Client: My target is the DUF6406 domain-containing protein from a Streptomyces species: MAFEEVRVNRGVVARARNGRIGGKGSTKATADRPARVQLALIPKDGDTREVVLGEGDTFELGGDTYQVAEIKHHSTWTVTLRLVQ

My starting antibody Fv is: VH: EVQLQESGPSLVKPSQTLSLTCSVTGDSKSSISLSWIRKFPGNKLEYMGYINVFGEPGYHPSLKSRISITRDTSKNQYYLQLNSVTTEDTATYYCASFLGDVWGAGTTVTVSS VL: DIVLTQSPATLSVTPGDSVSLSCRASQSSDDNLHWYQQKSHESPRLLIKYADILHSGIPSRFSGSGSGTDFTLSINSVETEDFGMYFCQQSNNDLDTFGGGTKLEIK

Predicted starting complex, target first:
């Protein structure tokens, strides 16, 4: 069984097997709050929705469940999403 | 339902700063991503920039040197500031939500002596 | 900078006709292409997002297609309420732009 990862860079719409995922913002972690990312979830069928997620959070897209595996901040930001289950 | 309304001066002199406010009302208990768009005479649209849910702005490169987009979450208000205006900045200014599913009614700004 | 070229500039039709409006990007937009309608004295209204996804509440006679650099908005059986301006918009990190528009008018 292969694990699918989707990488979303700032301002890019990435393709996933059952939709698309766009990145619109991110914040670094603080002492009291983990890093967070704002994503657009774009299913092949149905409405696009906006979510705010931290590392370890899950979401569904087109019947698939993904987990936010990592949020990195360098000169910009990227997020790695891992298909789970 | 979220509603957006632009406000500000209808006339600004060249070289001055244009300042507009977008007030958000309705069922908005949290910050939204908000964009500013303007429509020139002649039916041309220009995307000016946005501010995301975290308060970070992004600007169209053609305006980056003179635009500022900010917000006050306690007032549920979003602000556009455009410095050093010229007559070429005469337009109808709109605020809009993420992906443009909610728009304000627009406010017309004339830049003239 | 991505330039969006819309054609035709004006399209004159009779209600009941089916029409197609073109939007061509100067470089690939990766399906980050959206369609808006604007009637006189109204704010723009989102019709199609991400090239081919119909926005909620938009009549099914509207549809979008295309990818890469060539995109089409189709209106099946134009109704009198459909006359007005149509704009395409591409979005990416720092280069959101609008096309010049197509005016759909009654013949």
């Amino acid at each position: 069984m292969a694990f699918e990862e989707v990488r979303v860079n700032r301002g890019v719409v990435a393709r996933a097997r059952n939709g698309r995922i766009g990145g619109k913002g991110s914040t670094k972690a603080t002492a009291d709050r983990p890093a967070r990312v704002q994503l657009a979830l774009i299913p092949k069928d149905g409405d696009t929705r906006e979510v705010v997620l931290g590392e370890g959070d899950t979401f569904e897209l087109g019947g698939d469940t993904y987990q936010v595996a990592e949020i990195k901040h360098h000169s910009t930001w990227t997020v790695t999403l891992r298909l789970v289950q | 339902e979220v509603q957006l309304q632009e406000s500000g001066p209808s006339l600004v002199k060249p070289s001055q700063t244009l300042s507009l406010t977008c007030s958000v009302t309705g069922d908005s208990k949290s910050s939204i991503s908000l964009s500013w768009i303007r429509k020139f005479p002649g039916n041309k649209l220009e995307y000016m920039g946005y501010i995301n849910v975290f308060g970070e702005p992004g600007y169209h490169p053609s305006l980056k040197s003179r635009i500022s987009i900010t917000r006050d979450t306690s007032k549920n208000q979003y602000y556009l500031q455009l410095n050093s205006v010229t007559t070429e900045d005469t337009a109808t200014y709109y605020c809009a939500s993420f992906l443009g599913d909610v728009w304000g009614a627009g406010t017309t700004v004339t830049v003239s002596s | 900078d991505i330039v969006l070229t819309q054609s035709p500039a004006t399209l004159s039709v009779t209600p009941g006709d089916s029409v197609s409006l073109s939007c061509r990007a100067s470089q690939s937009s990766d399906d980050n292409l959206h369609w808006y309608q604007q009637k006189s004295h109204e704010s723009p209204r989102l019709l199609i997002k991400y090239a081919d996804i119909l926005h909620s509440g938009i009549p099914s006679r509207f549809s979008g297609s295309g990818s890469g650099t060539d995109f089409t908005l189709s209106i099946n059986s134009v109704e009198t309420e459909d006359f007005g301006m149509y704009f395409c918009q591409q979005s990416n990190n720092d280069l959101d732009t609008f096309g010049g528009g197509t005016k759909l008018e009654i013949k």

Consultant: The structures and binding effects are all computed rather than measured, so they may be mistaken.

Client: Numbering sequentially along each chain, after heavy F54Y and F98E, does the antibody bind more or less avidly?

Consultant: Far less avidly, the predictions say, so the start remains the working design. Heavy F54 lies against target G25, S26, T27, R36, V37, Q38 and V52, and heavy F98 against target K24, A40 and E50. The variant has no reliable pose. An added hydroxyl may crowd the first patch, or glutamate may repel target E50.

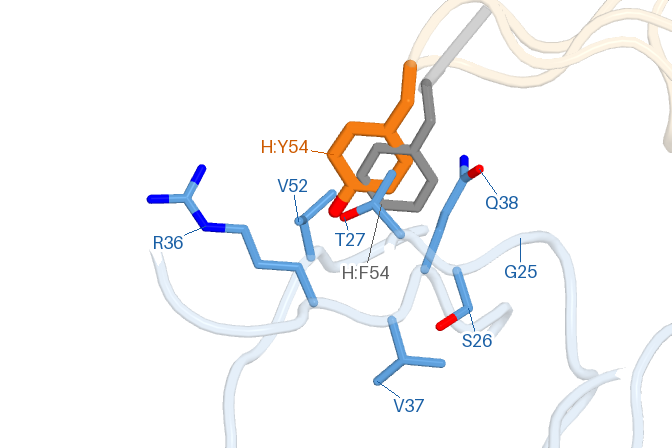
Heavy F54Y beside target G25 to T27 and R36 to Q38, with the old side chain gray, the new one orange and the target blue. Only one of the repeated predictions is pictured each time, with dashes for its possible hydrogen bonds; some don't hold up in repeat predictions, and the text doesn't count them.

Client: Is the heavy V53A variant worse at binding than the working design?

Consultant: No, it is predicted to be better, and it becomes the working design. Like valine, alanine touches target Q38 and hydrogen-bonds to it through the backbone. Heavy S33 gains a backbone bond to target E50, and heavy F98 replaces heavy L99 against target T48, though light Y50 and D52 lose their bonds to target R20. The smaller side chain may let the heavy loops settle better.

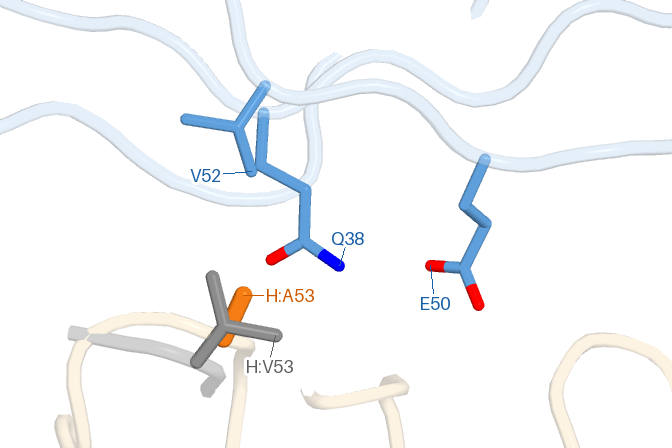
Heavy V53A with target Q38, E50 and V52.

Client: Could heavy L99Y with light D31S boost avidity?

Consultant: No, it is expected to reduce binding. Leucine only grazes target T48, while tyrosine rests on target A40 and T48, but heavy F98 loses target T48 and E50. Serine gives up light D31's salt bridge to target R20. Either loss could outweigh the gains, which include light N32 meeting target V13.

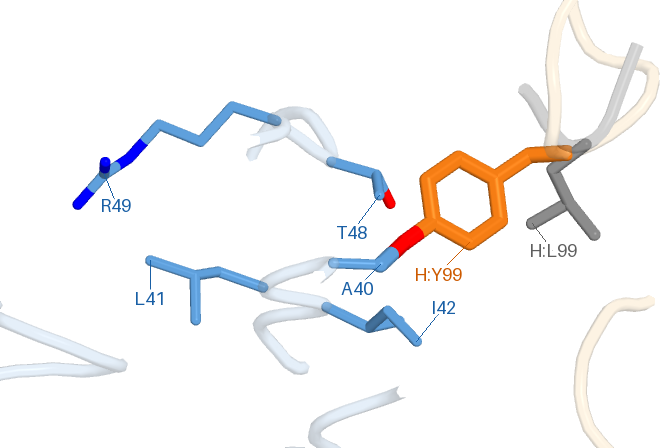
Heavy L99Y with target A40, I42 and T48.

Client: Do heavy E56Q and L99W undermine what the working design does well?

Consultant: Yes, they undermine its predicted binding. Glutamine turns a faint contact with target S26 into a hydrogen bond to its backbone. Tryptophan reaches target K24, A40, T48 and E50, but heavy F98 loses the last three. Both aromatic swaps at heavy 99 seem to compete with that neighbor for one surface.

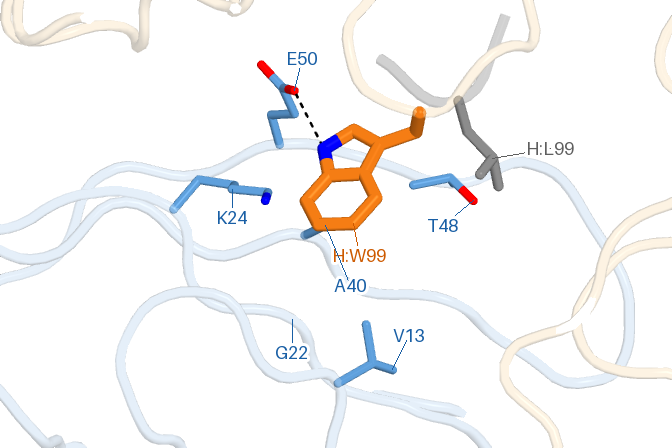
Heavy L99W with target K24, A40, T48 and E50.

Client: Would ordering heavy S33N with A53S give me a better binder?

Consultant: No, a far worse one is predicted. Heavy S33 hydrogen-bonds to target Q38 and E50, and heavy A53 sits against that same glutamine. The variant cannot be placed with confidence. Asparagine may be too long, or serine too polar a replacement for alanine.

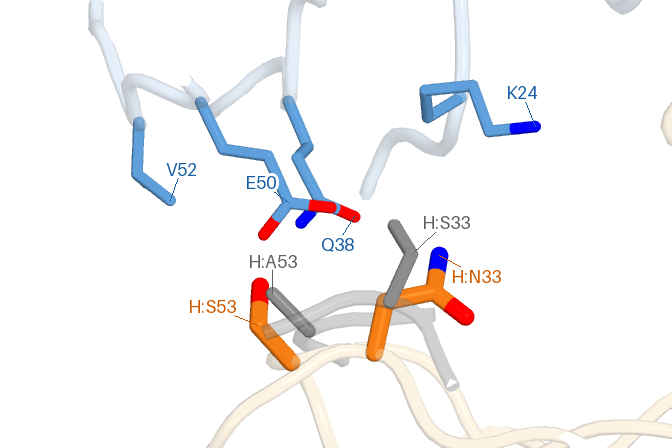
Heavy S33N and A53S with target Q38, E50 and V52.

Client: Do light I53D and L54I leave affinity intact?

Consultant: Modelled affinity actually increases, so both join the working design. Light 53 goes from brushing target R20 and K44 to brushing target P43 and K44, while light 54 has no lasting contact either way. Aspartate may suit the nearby positive charges, but the contacts don't explain the gain.

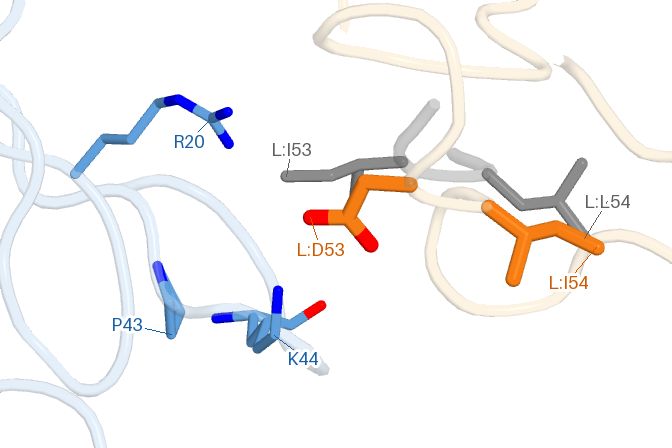
Light I53D and L54I with target R20, P43 and K44.

Client: After heavy I32H and F98Y, is binding more or less avid?

Consultant: Less avid, by prediction. Where isoleucine skims target Q38 and E50, histidine lies along target E50, V51 and V52 and adds a backbone bond. However, tyrosine loses phenylalanine's contact with target I42, and heavy S31 and S33 lose hydrogen bonds to target Q38. The hydroxyl may shift the ring unfavorably, though neither swap is isolated.

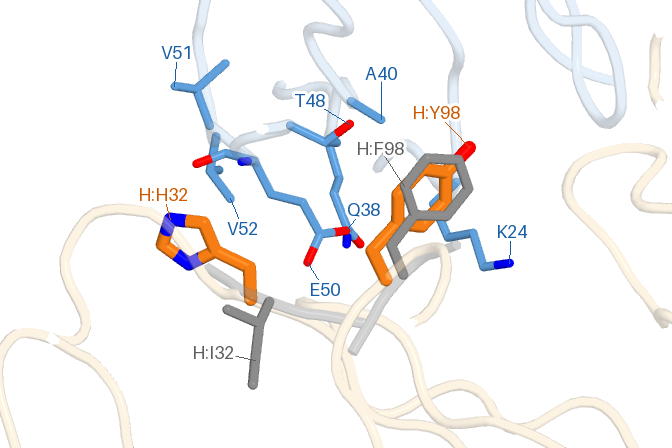
Heavy F98Y and I32H with target K24, A40, T48 and E50 to V52.

Client: Is the variant with heavy F54L and F98G worse than the working design?

Consultant: Yes, its computed binding is far worse, with no dependable pose. Leucine lacks the flat ring that covers the target strands around S26 and V37. Glycine removes the side chain spanning target K24, A40, I42, T48 and E50. Too much packing probably disappears at once.

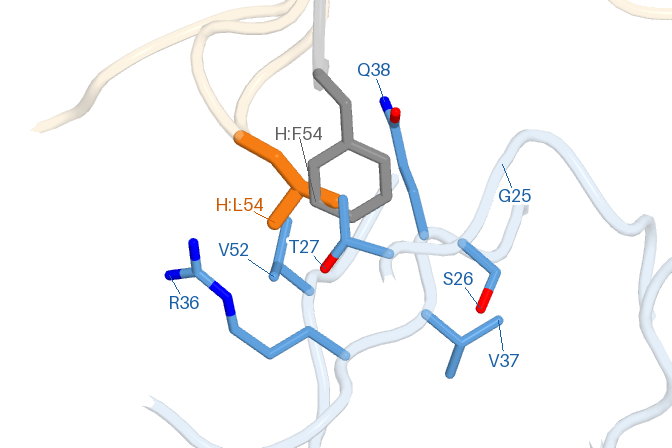
Heavy F54L with target G25 to T27 and R36 to Q38.

Client: Could heavy I32H with A53V boost avidity?

Consultant: No, predicted binding falls sharply, and no trustworthy pose emerges. Heavy I32 and A53 both lie near target Q38, so histidine and valine together may crowd that spot. This would fit the earlier preference for alanine.

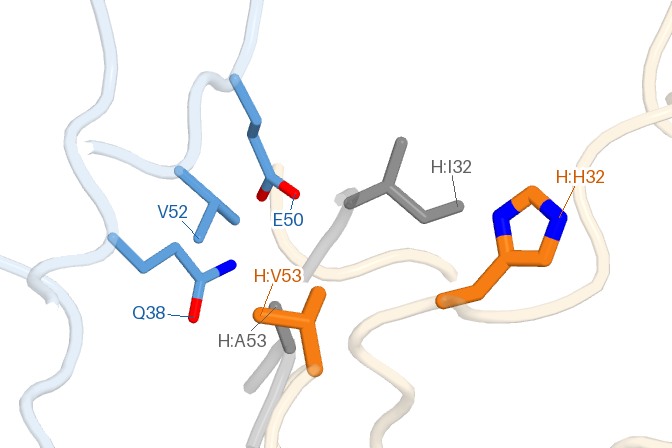
Heavy A53V and I32H with target Q38, E50 and V52.

Client: Does heavy A53T alone undermine the working design?

Consultant: Yes, severely, in the predictions. Threonine keeps alanine's contacts with target Q38. Heavy F98 loses target E50, while heavy L99 gains target I42 and light D53 forms a salt bridge with target R20. That hardly explains so large a drop, but threonine branches close to the backbone like valine, a shape that may fit poorly here.

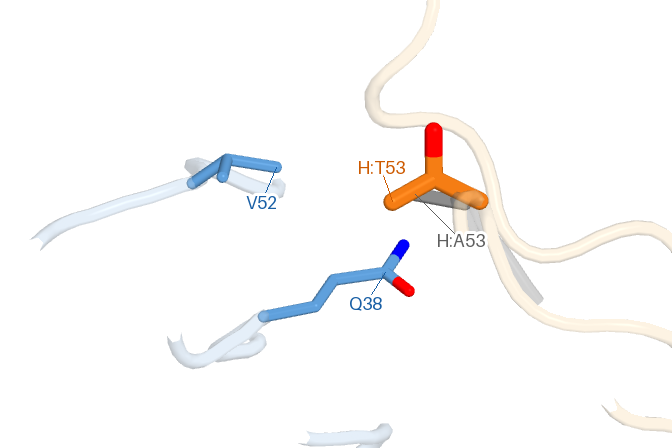
Heavy A53T with target Q38 and V52.

Client: Would ordering heavy S33N with light D94W get me a better binder?

Consultant: No, expect a much worse one, with no credible modelled pose. Light D94 only skims target R10 and G11, and tryptophan may not fit there. Heavy S33N is now common to two large losses, suggesting, without proof, that serine's short reach to target Q38 and E50 matters.

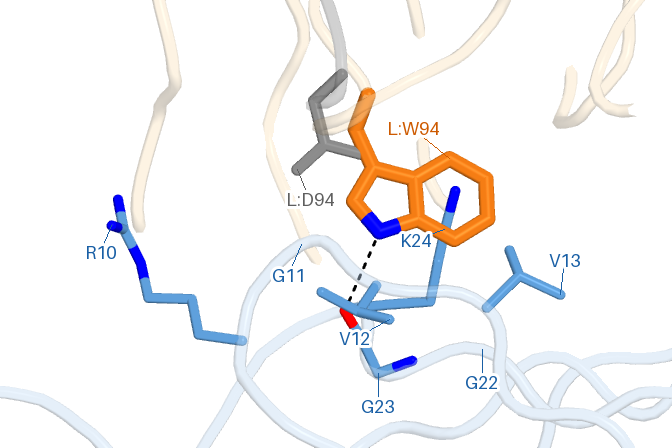
Light D94W with target R10 to V13 and G22 to K24.

Client: Do heavy F54W and light N93D leave affinity intact?

Consultant: No, computed affinity drops steeply, and the pose is uncertain. Light N93 hardly meets target G11, whereas heavy F54 is extensively packed. I suspect the double ring is too large for that patch, though the new charge could also hurt.

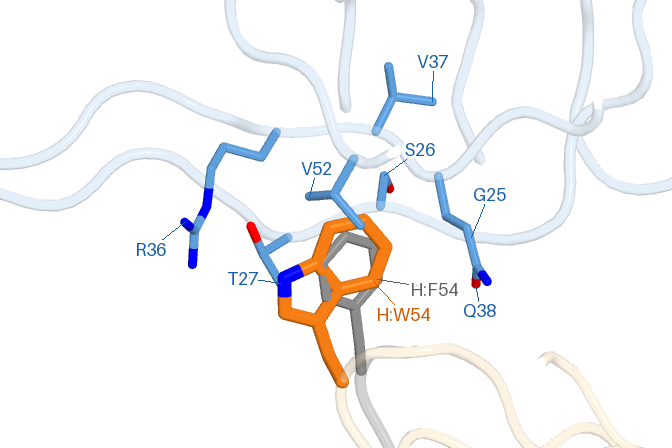
Heavy F54W with target G25 to T27 and R36 to Q38.

Client: After heavy Y50D and D101A, does it bind more or less avidly?

Consultant: More avidly, the predictions suggest, and both swaps carry forward. Heavy Y50's hydrogen bond to target R10 goes, as does heavy D101's faint touch on target T48. Neither replacement makes steady contact, but light S56 gains a hydrogen bond to target D47. The benefit may be indirect, as these contacts don't account for it well.

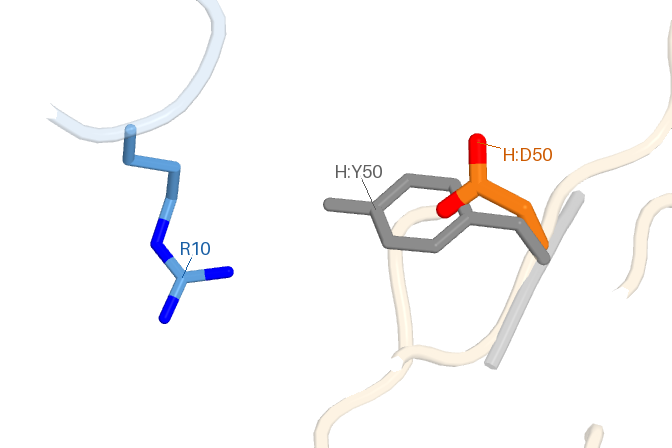
Heavy Y50D with target R10.

Client: Is the variant with heavy F54M and light N93H worse at binding?

Consultant: Yes, far worse by prediction, with no convincing pose. Light N93 only grazes target G11 and V12, so the likelier cause is that flexible methionine cannot reproduce heavy F54's flat packing across the target strands.

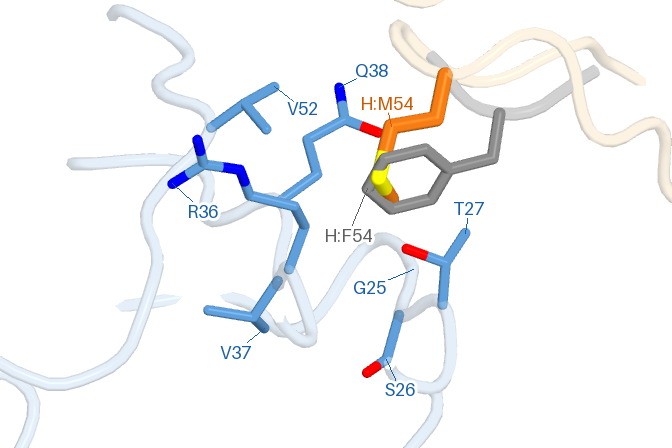
Heavy F54M with target G25 to T27 and R36 to Q38.

Client: Could heavy S31R with I32H boost avidity?

Consultant: Yes, it is predicted to boost binding, and both swaps are kept. Serine scarcely reaches target Q38, while the long, positive arginine forms a salt bridge with target D47 and hydrogen-bonds to target T48. Histidine again replaces isoleucine's glancing contacts with packing along target E50 to V52 and a backbone bond. Heavy S30 also pairs backbones with target E50, and light K49 bonds to target G46, though light S56 loses its bond to target D47. Histidine appears in two losing variants too, so its value seems to depend on its partners.

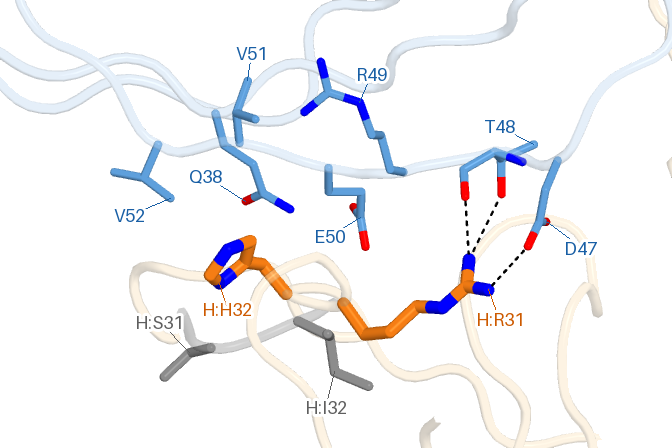
Heavy S31R and I32H with target D47 to V52, the old binder laid onto the new pose.

Client: Which design is best overall?

Consultant: The one carrying heavy S31R, I32H, Y50D, V53A and D101A with light I53D and L54I. Its modelled interface is confident, and its predicted binding is far better than at the start: VH: EVQLQESGPSLVKPSQTLSLTCSVTGDSKSRHSLSWIRKFPGNKLEYMGDINAFGEPGYHPSLKSRISITRDTSKNQYYLQLNSVTTEDTATYYCASFLGAVWGAGTTVTVSS VL: DIVLTQSPATLSVTPGDSVSLSCRASQSSDDNLHWYQQKSHESPRLLIKYADDIHSGIPSRFSGSGSGTDFTLSINSVETEDFGMYFCQQSNNDLDTFGGGTKLEIK

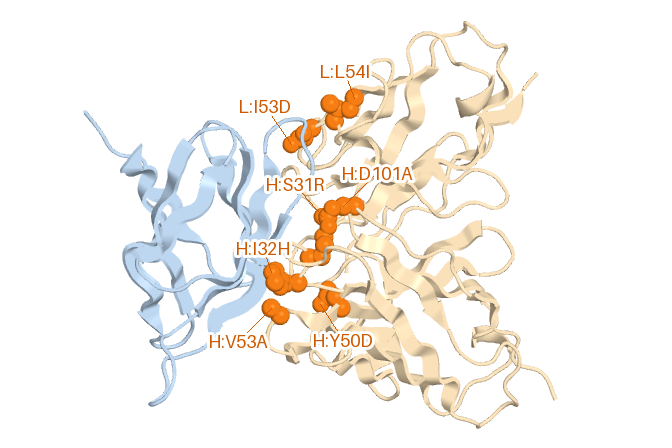
The final complex, with the target pale blue, the binder pale orange and side chains that differ from the start as orange spheres.

Client: What does this target want from a binder?

Consultant: The predictions favor phenylalanines at heavy 54 and 98 against the target's strands, serine at heavy 33 bonding to target Q38 and E50, and a small alanine at heavy 53. They also favor heavy R31 and H32 together along target D47 to V52. On the light chain, acidic D30 and D31 meet target R15, with the latter also reaching target R20. Light Y50 covers target V13 and I42, and light 53 to 56 follow the target's K44 to D47 loop.

They argue against valine or threonine at heavy 53, the only position swapped alone. From paired swaps, they also discourage replacing either phenylalanine, putting asparagine at heavy 33, or adding a large ring at heavy 99, where new contacts seem to come at heavy F98's expense.